# Interface variants of a nanobody against a DUF4279 protein

The target, a DUF4279 domain-containing protein from Alteromonadales: MIEEISVSVNFCGNKFSPHKAEEVTGLALSNKIEFGDIALSGKYKGKPVPYGSGTLKVPQEINMHERILWLTNALSDKVNTLRKLGADEPHIYIGYFYKEQCNLTLTKREIAAIAKLDLEFCFSCYDISDGE

The starting binder, a 118-residue nanobody: EVQLVESGGGLVQPGGSLRLSCAASDYDISDAVMGWYRQAPGKGREFVAAIIQFDFTIYADSVKGRFTISRDNSKNTVYLQMNSLRAEDTAVYYCAAQPEFGGRREYWGQGTQVTVSS

Predicted starting complex, target first:
Amino acid sequence: MIEEISVSVNFCGNKFSPHKAEEVTGLALSNKIEFGDIALSGKYKGKPVPYGSGTLKVPQEINMHERILWLTNALSDKVNTLRKLGADEPHIYIGYFYKEQCNLTLTKREIAAIAKLDLEFCFSCYDISDGE
Amino acid sequence: EVQLVESGGGLVQPGGSLRLSCAASDYDISDAVMGWYRQAPGKGREFVAAIIQFDFTIYADSVKGRFTISRDNSKNTVYLQMNSLRAEDTAVYYCAAQPEFGGRREYWGQGTQVTVSS
């Protein structure tokens, strides 16, 4: 059974600035990194990061079955602008949190709305079943 | 060798709070699904909370509004803030890690005991 659905897009690139992207598009981005920030973890820990990054997350108060369409509506006229601002090959990220069996369905409307964004999308299924 | 070490458990009265920590070594938590599970005596292990890429969080219904999962990548540590504790929260709490995409290996800590008793 599907218990929760996460929906987001990460915008990232060597010339990308999440604060500038917010100013230009009006989107509220989270997990913002500016080029040159000192990394706190990962590959560049302790070094200036050679990219900018920011994430558009669908708010958790949005009904989980409405989150895909919320995201596609929020981005509908903004993807090309974000690419011009330096977002390299963004992907729609959809996480399914399930117990026992991960059965998922995308509606025809959701498929069409995703397709209009001209973005790759990625599913991840996370097993949160109770353990042994 | 990858190690996850939980700490911060203890004895607390109902309504009290505890903060659990899970420090990772030889494993970068920023690219992993980090989670908390618990096991009460005589029961199976139960999902509590998870944090994934971009700090998306998910909670079991039994802890929503009372527990908060977070992480500090600079300390390679995951936290579980537990508020409004109840007797039914008594368990050994385990930290778990798995890769976000396609990873095969899970890592588990040894657990920390939380006891809620009046």
């Amino acid at each position: 059974m599907i218990e929760e659905i996460s929906v987001s897009v990460n915008f990232c690139g060597n010339k990308f600035s999440p604060h500038k992207a917010e100013e230009v598009t009006g989107l509220a981005l989270s997990n913002k990194i500016e080029f040159g920030d000192i990394a706190l973890s990962g590959k560049y820990k302790g070094k200036p990061v050679p990219y900018g990054s920011g994430t558009l997350k669908v708010p958790q108060e949005i009904n989980m079955h409405e989150r895909i369409l919320w995201l596609t509506n929020a981005l509908s006229d903004k993807v090309n602008t974000l690419r011009k601002l330096g977002a390299d090959e963004p992907h729609i990220y959809i996480g399914y949190f399930y117990k026992e069996q991960c059965n998922l369905t995308l509606t025809k409307r959701e498929i069409a709305a995703i397709a209009k964004l001209d973005l790759e999308f990625c599913f991840s299924c996370y097993d949160i079943s109770d353990g042994e | 060798e990858v190690q996850l070490v939980e700490s911060g458990g203890g004895l607390v009265q109902p309504g009290g709070s505890l903060r659990l920590s899970c420090a990772a070594s030889d494993y970068d938590i920023s690219d992993a699904v980090m989670g908390w599970y618990r096991q009460a005596p005589g029961k199976g292990r139960e999902f509590v909370a998870a944090i994934i890429q971009f700090d998306f969080t998910i909670y079991a219904d039994s802890v929503k509004g009372r527990f908060t999962i977070s992480r500090d990548n600079s300390k390679n540590t995951v936290y579980l803030q537990m508020n409004s504790l109840r007797a039914e929260d008594t368990a050994v709490y385990y930290c778990a890690a798995q890769p976000e995409f396609g990873g095969r290996r899970e890592y588990w800590g040894q657990g920390t005991q939380v006891t809620v008793s009046s």

The site spanned several target strands and nearby loops. The binder's CDR2 met target S6, K57, Q60 and F97, its CDR3 lay by target S124, and its framework reached target I128 to G131. Numbering is sequential along each chain and follows no antibody scheme.

All structures and outcomes were computed, not measured. Each trial made swaps in the best binder so far, called the parent.

## Trial 1. F56Y/E100A

In CDR2, F56 rested against target E4, S6, Q60 and F97, while E100 in CDR3 grazed target Y93. The pair pushed predicted binding upward and gave a new parent.

Y56 hydrogen-bonded to the backbone of target V58, and binder R104 and R105 engaged target D127. Tyrosine may suit this spot by combining a ring with a hydroxyl, though neither swap was tested alone.

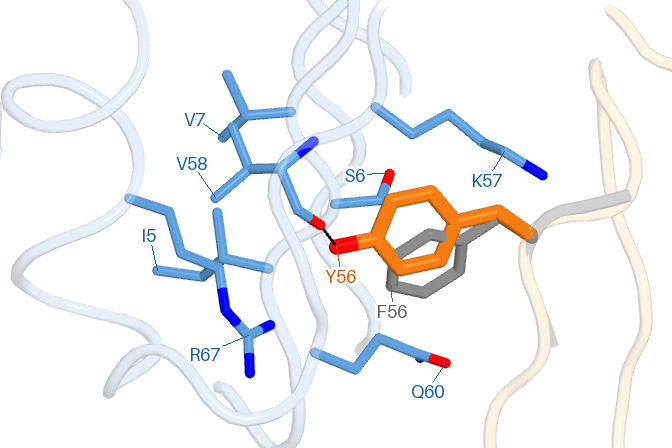
F56Y, with the old side chain gray, the new one orange, and target residues including S6, V58 and Q60 blue. In every panel, a dashed line is a polar contact in that particular model; only those that persist from model to model count as bonds in the text.

## Trial 2. T57S/R104K

Binder T57 shared a backbone hydrogen bond with target Q60, and R104 formed a salt bridge with target D127. Following these swaps, the binder was predicted to bind about as strongly as before, and the parent stayed.

S57 kept the bond, whereas K104 found no lasting partner, suggesting that the salt bridge contributed little.

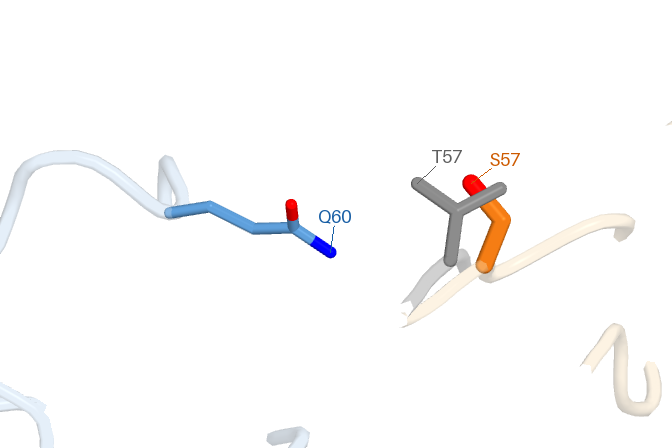
T57S beside target Q60.

## Trial 3. I52K/D55W

In CDR2, I52 lay against target F97, and D55 brushed target N31 and K57. The short version for I52K/D55W was likely no change, so neither was kept.

K52 hydrogen-bonded to target S6 and touched target F97 and Y126, while W55 leaned on target N31 and K57. Contacts lost by binder F54 and R104 may have offset these additions.

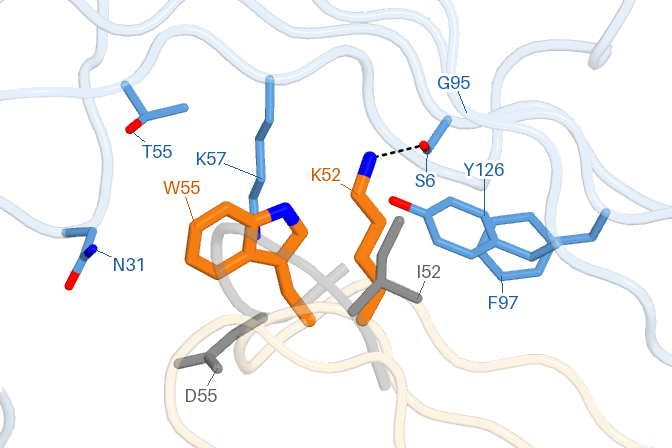
I52K/D55W among target S6, N31, K57, F97 and Y126.

## Trial 4. R104E

This swap reversed the charge of the CDR3 residue paired with target D127. Given R104E, the binder was expected to bind much as before, and the parent remained.

E104 had no stable contact with the target, while other contacts shifted. Tolerance of an opposite charge again implied a dispensable salt bridge.

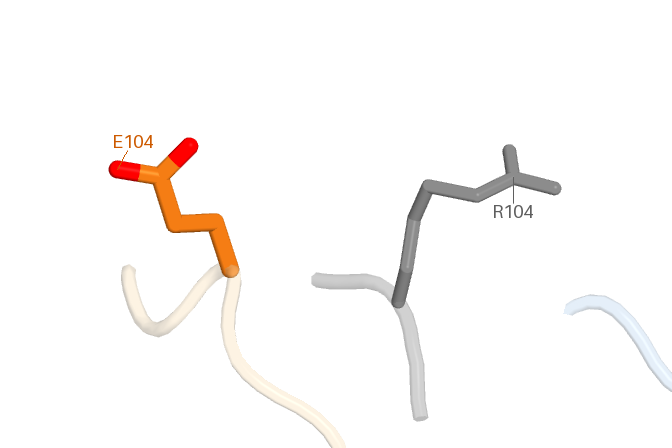
R104E, with the old binder overlaid on the new pose and no target residue near enough to draw.

## Trial 5. Y56L/R104E

Binder Y56 touched target S6, K57 and Q60 and bonded to the V58 backbone, while binder R104 paired with target D127. The predicted consequence of Y56L/R104E for complex formation was a loss, and both were dropped.

L56 sat against target S8, K57 and Y93 without the hydrogen bond, and E104 again lacked a partner. Since R104E alone was neutral, the missing tyrosine was the likely cause.

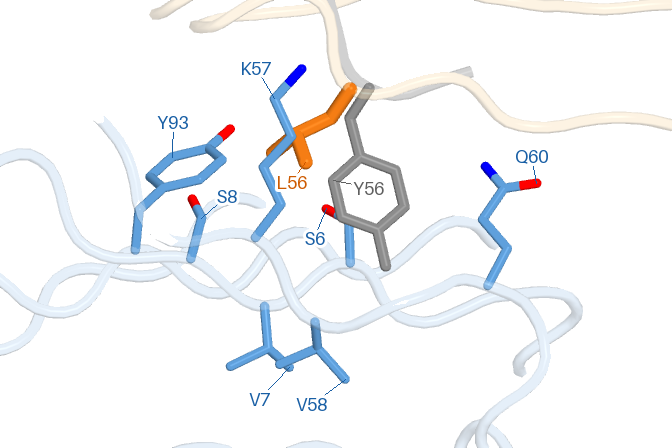
Y56L near target S8, K57, V58 and Y93.

## Trial 6. F54Q/R105P

F54 in CDR2 contacted target N10, T55 and Y93 and shared a backbone bond with target K57. R105 in CDR3 bonded to the backbone of target D127 and S129. With F54Q/R105P introduced, predicted affinity rose, and this variant became the parent.

Q54 kept the backbone bond, and P105 only skimmed target D127. Binder Q98 now bonded to that residue's backbone, and binder G103 paired backbone to backbone with target C125 and D127. Proline may have steadied CDR3 along this strand, but either swap could have been responsible.

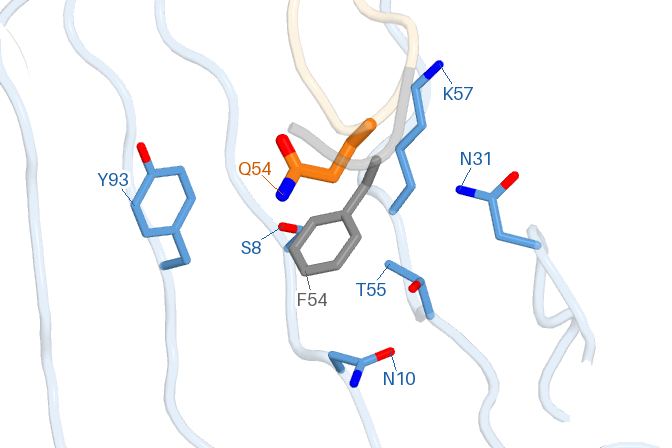
F54Q beside target N10, T55, K57 and Y93.

## Trial 7. G102I

G102 in CDR3 lightly touched target S124, C125 and Y126. G102I pushed modelled binding downward and was discarded.

I102 grazed only target Y126. Binder Q54, Q98 and A100 lost hydrogen bonds, although binder D55 gained a salt bridge with target K57. A branched side chain probably disturbed a loop shape that glycine allowed.

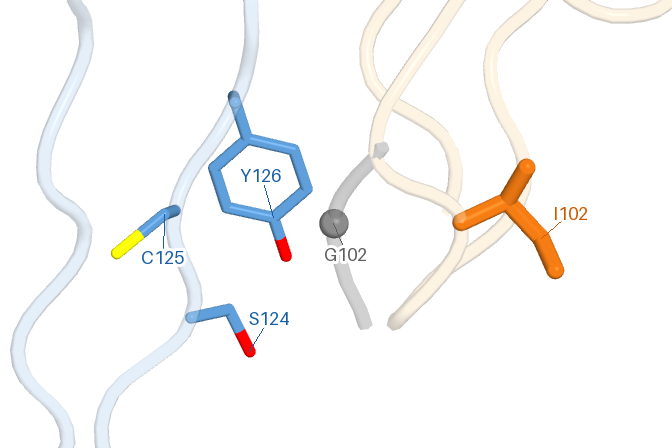
G102I beside target S124, C125 and Y126.

## Trial 8. Y56V

Binder Y56 rested on target S6, K57 and Q60 and bonded to the backbone of target V7 and V58. Following Y56V, the binder was predicted to bind far more weakly, so tyrosine stayed.

V56 touched only target K57, and binder F47 and Q98 also lost hydrogen bonds. Valine has neither ring nor hydroxyl, and likely could not anchor CDR2.

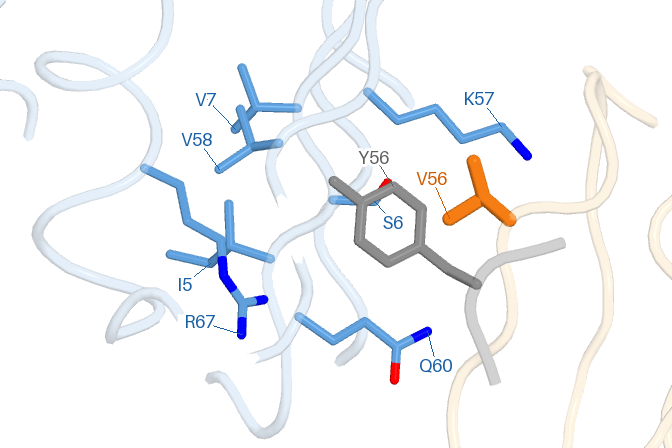
Y56V among target S6, V7, K57, V58 and Q60.

## Trial 9. I52D

Binder I52 made a nonpolar contact with target F97. In short, I52D gave much better predicted binding and was carried forward.

D52 stayed against target F97 and hydrogen-bonded to target S6. Binder Q53 and Q98 gained contact with target Y126, and binder Y56 with target R67. A short polar side chain may have let the loops settle more snugly. The bond alone seems insufficient, since K52 also made it in trial 3.

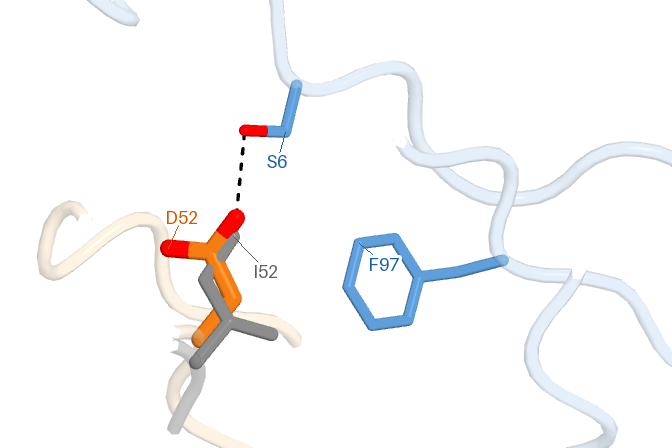
I52D beside target S6 and F97.

## Trial 10. D28Y

D28 in CDR1 just reached target G42. Given D28Y, the binder would likely bind no differently, and the parent was retained.

Y28 lay more fully against target G42, but this loop contact apparently added little.

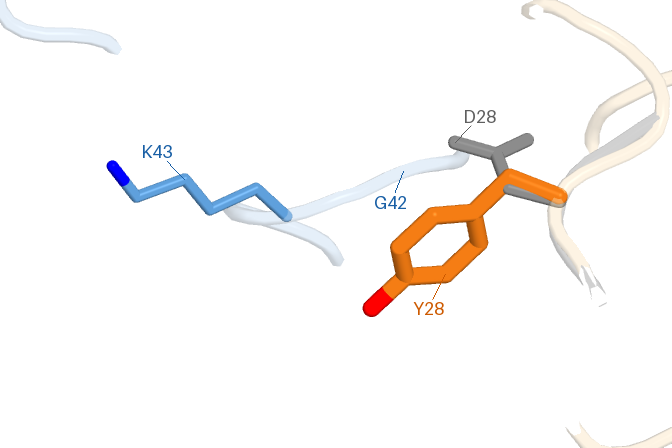
D28Y near target G42 and K43.

## Trial 11. D28A

Here D28, with its glancing contact to target G42, was shortened to alanine. The swap made no appreciable difference to predicted complex formation and was not kept.

A28 made no persistent contact. With large and small replacements both tolerated, the position appeared peripheral.

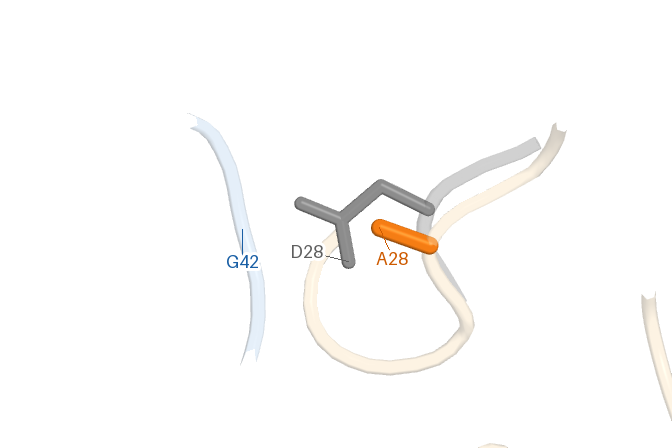
D28A near target G42.

## Trial 12. G102I

In the current parent, G102 still brushed target S124, C125 and Y126. With G102I introduced, computed affinity fell, and glycine stayed.

I102 skimmed target C125 and Y126, while binder Q98 and A100 lost their hydrogen bonds to that strand. This echoed trial 7 and again suggested a distorted CDR3.

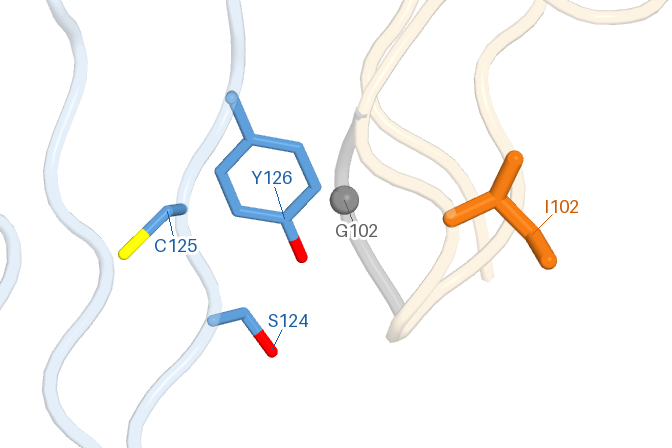
G102I alongside target S124, C125 and Y126.

## Trial 13. Q54D/G102S

Binder Q54 hydrogen-bonded to target N31 and K57, and G102 lay lightly along target S124 to Y126. The pair pushed predicted binding sharply downward, leaving the parent in place.

D54 exchanged target N31 for S8, and S102 grazed target C125 and Y126. Binder Q53, Q98 and A100 lost hydrogen bonds. Both loops may have been unsettled, but the swaps' effects could not be separated.

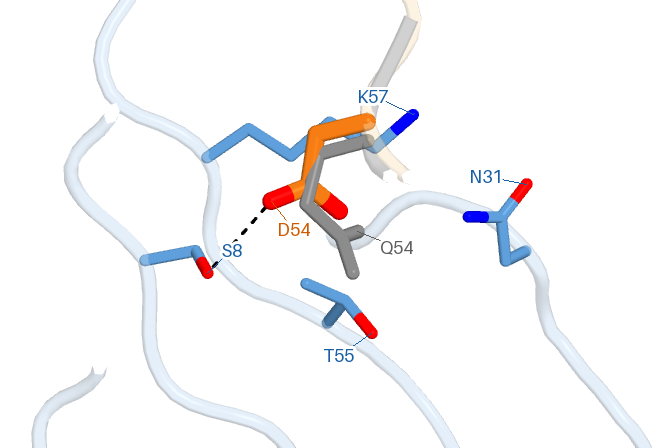
Q54D among target S8, N31, T55 and K57.

## Trial 14. D52Y/Y56I

Binder D52 engaged target S6 and F97. Binder Y56 nestled among target I5, S6, K57, Q60 and R67, bonding to the backbone of target V7 and V58. Following D52Y/Y56I, predicted binding was far weaker, and neither swap was kept.

Y52 touched only target F97, and I56 only target S6. The loss of hydrogen bonding at both positions probably contributed, consistent with trials 8 and 9.

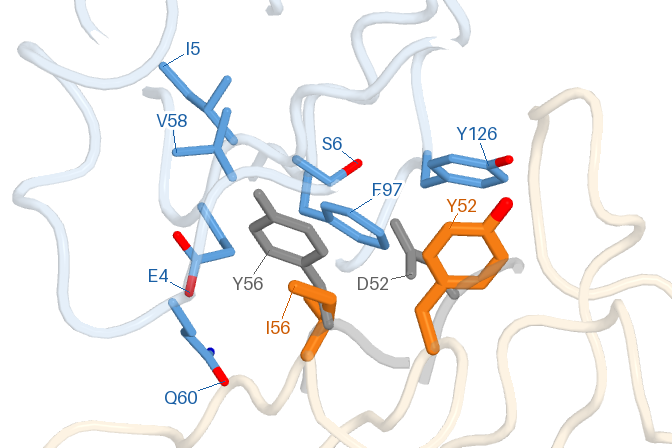
D52Y/Y56I near target S6, V58, Q60 and F97.

## Trial 15. D55S

D55 in CDR2 had marginal contact with target K57 and Q60. The verdict for D55S was likely no change in binding, and the parent stood.

S55 kept the same light contacts, and binder S30 gained a hydrogen bond to target S41. The charge at position 55 seemed unimportant.

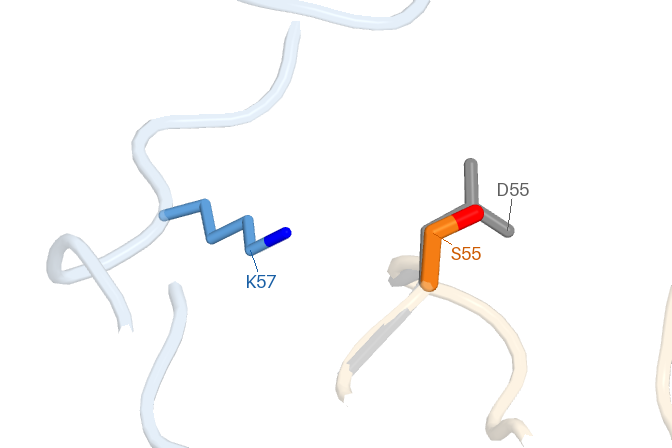
D55S beside target K57.

## The best design

The trial 9 variant, carrying I52D/F54Q/Y56 and the CDR3 changes, ranked highest. Its full set of swaps from the start was I52D/F54Q/F56Y/E100A/R105P. It was predicted to bind far better than the start, with a confidently modelled interface.

Its sequence: EVQLVESGGGLVQPGGSLRLSCAASDYDISDAVMGWYRQAPGKGREFVAAIDQQDYTIYADSVKGRFTISRDNSKNTVYLQMNSLRAEDTAVYYCAAQPAFGGRPEYWGQGTQVTVSS

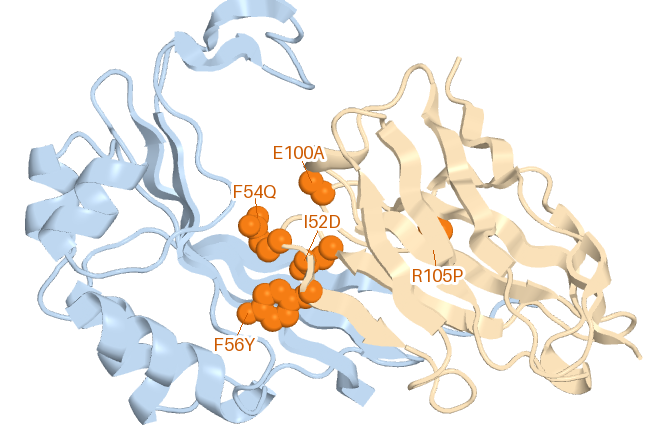
The final complex, with the target pale blue, the binder pale orange and side chains that differ from the start as orange spheres.

## What this target wants from a binder

In CDR2, the predictions favor tyrosine at 56, which can both pack and bond to the backbone of target V7 and V58, and a short, polar aspartate at 52 beside target S6 and F97. In CDR3 they favor glycine at 102, which appears to let binder Q98, A100 and G103 hydrogen-bond along the target strand from S124 to D127. Binder Q54 and P105 are favored as a pair.

Binder positions 28, 55, 57 and 104 tolerated the swaps tried. The predictions argue against aliphatic side chains at 56, a bulky residue such as isoleucine at 102, and the combination Q54D/G102S.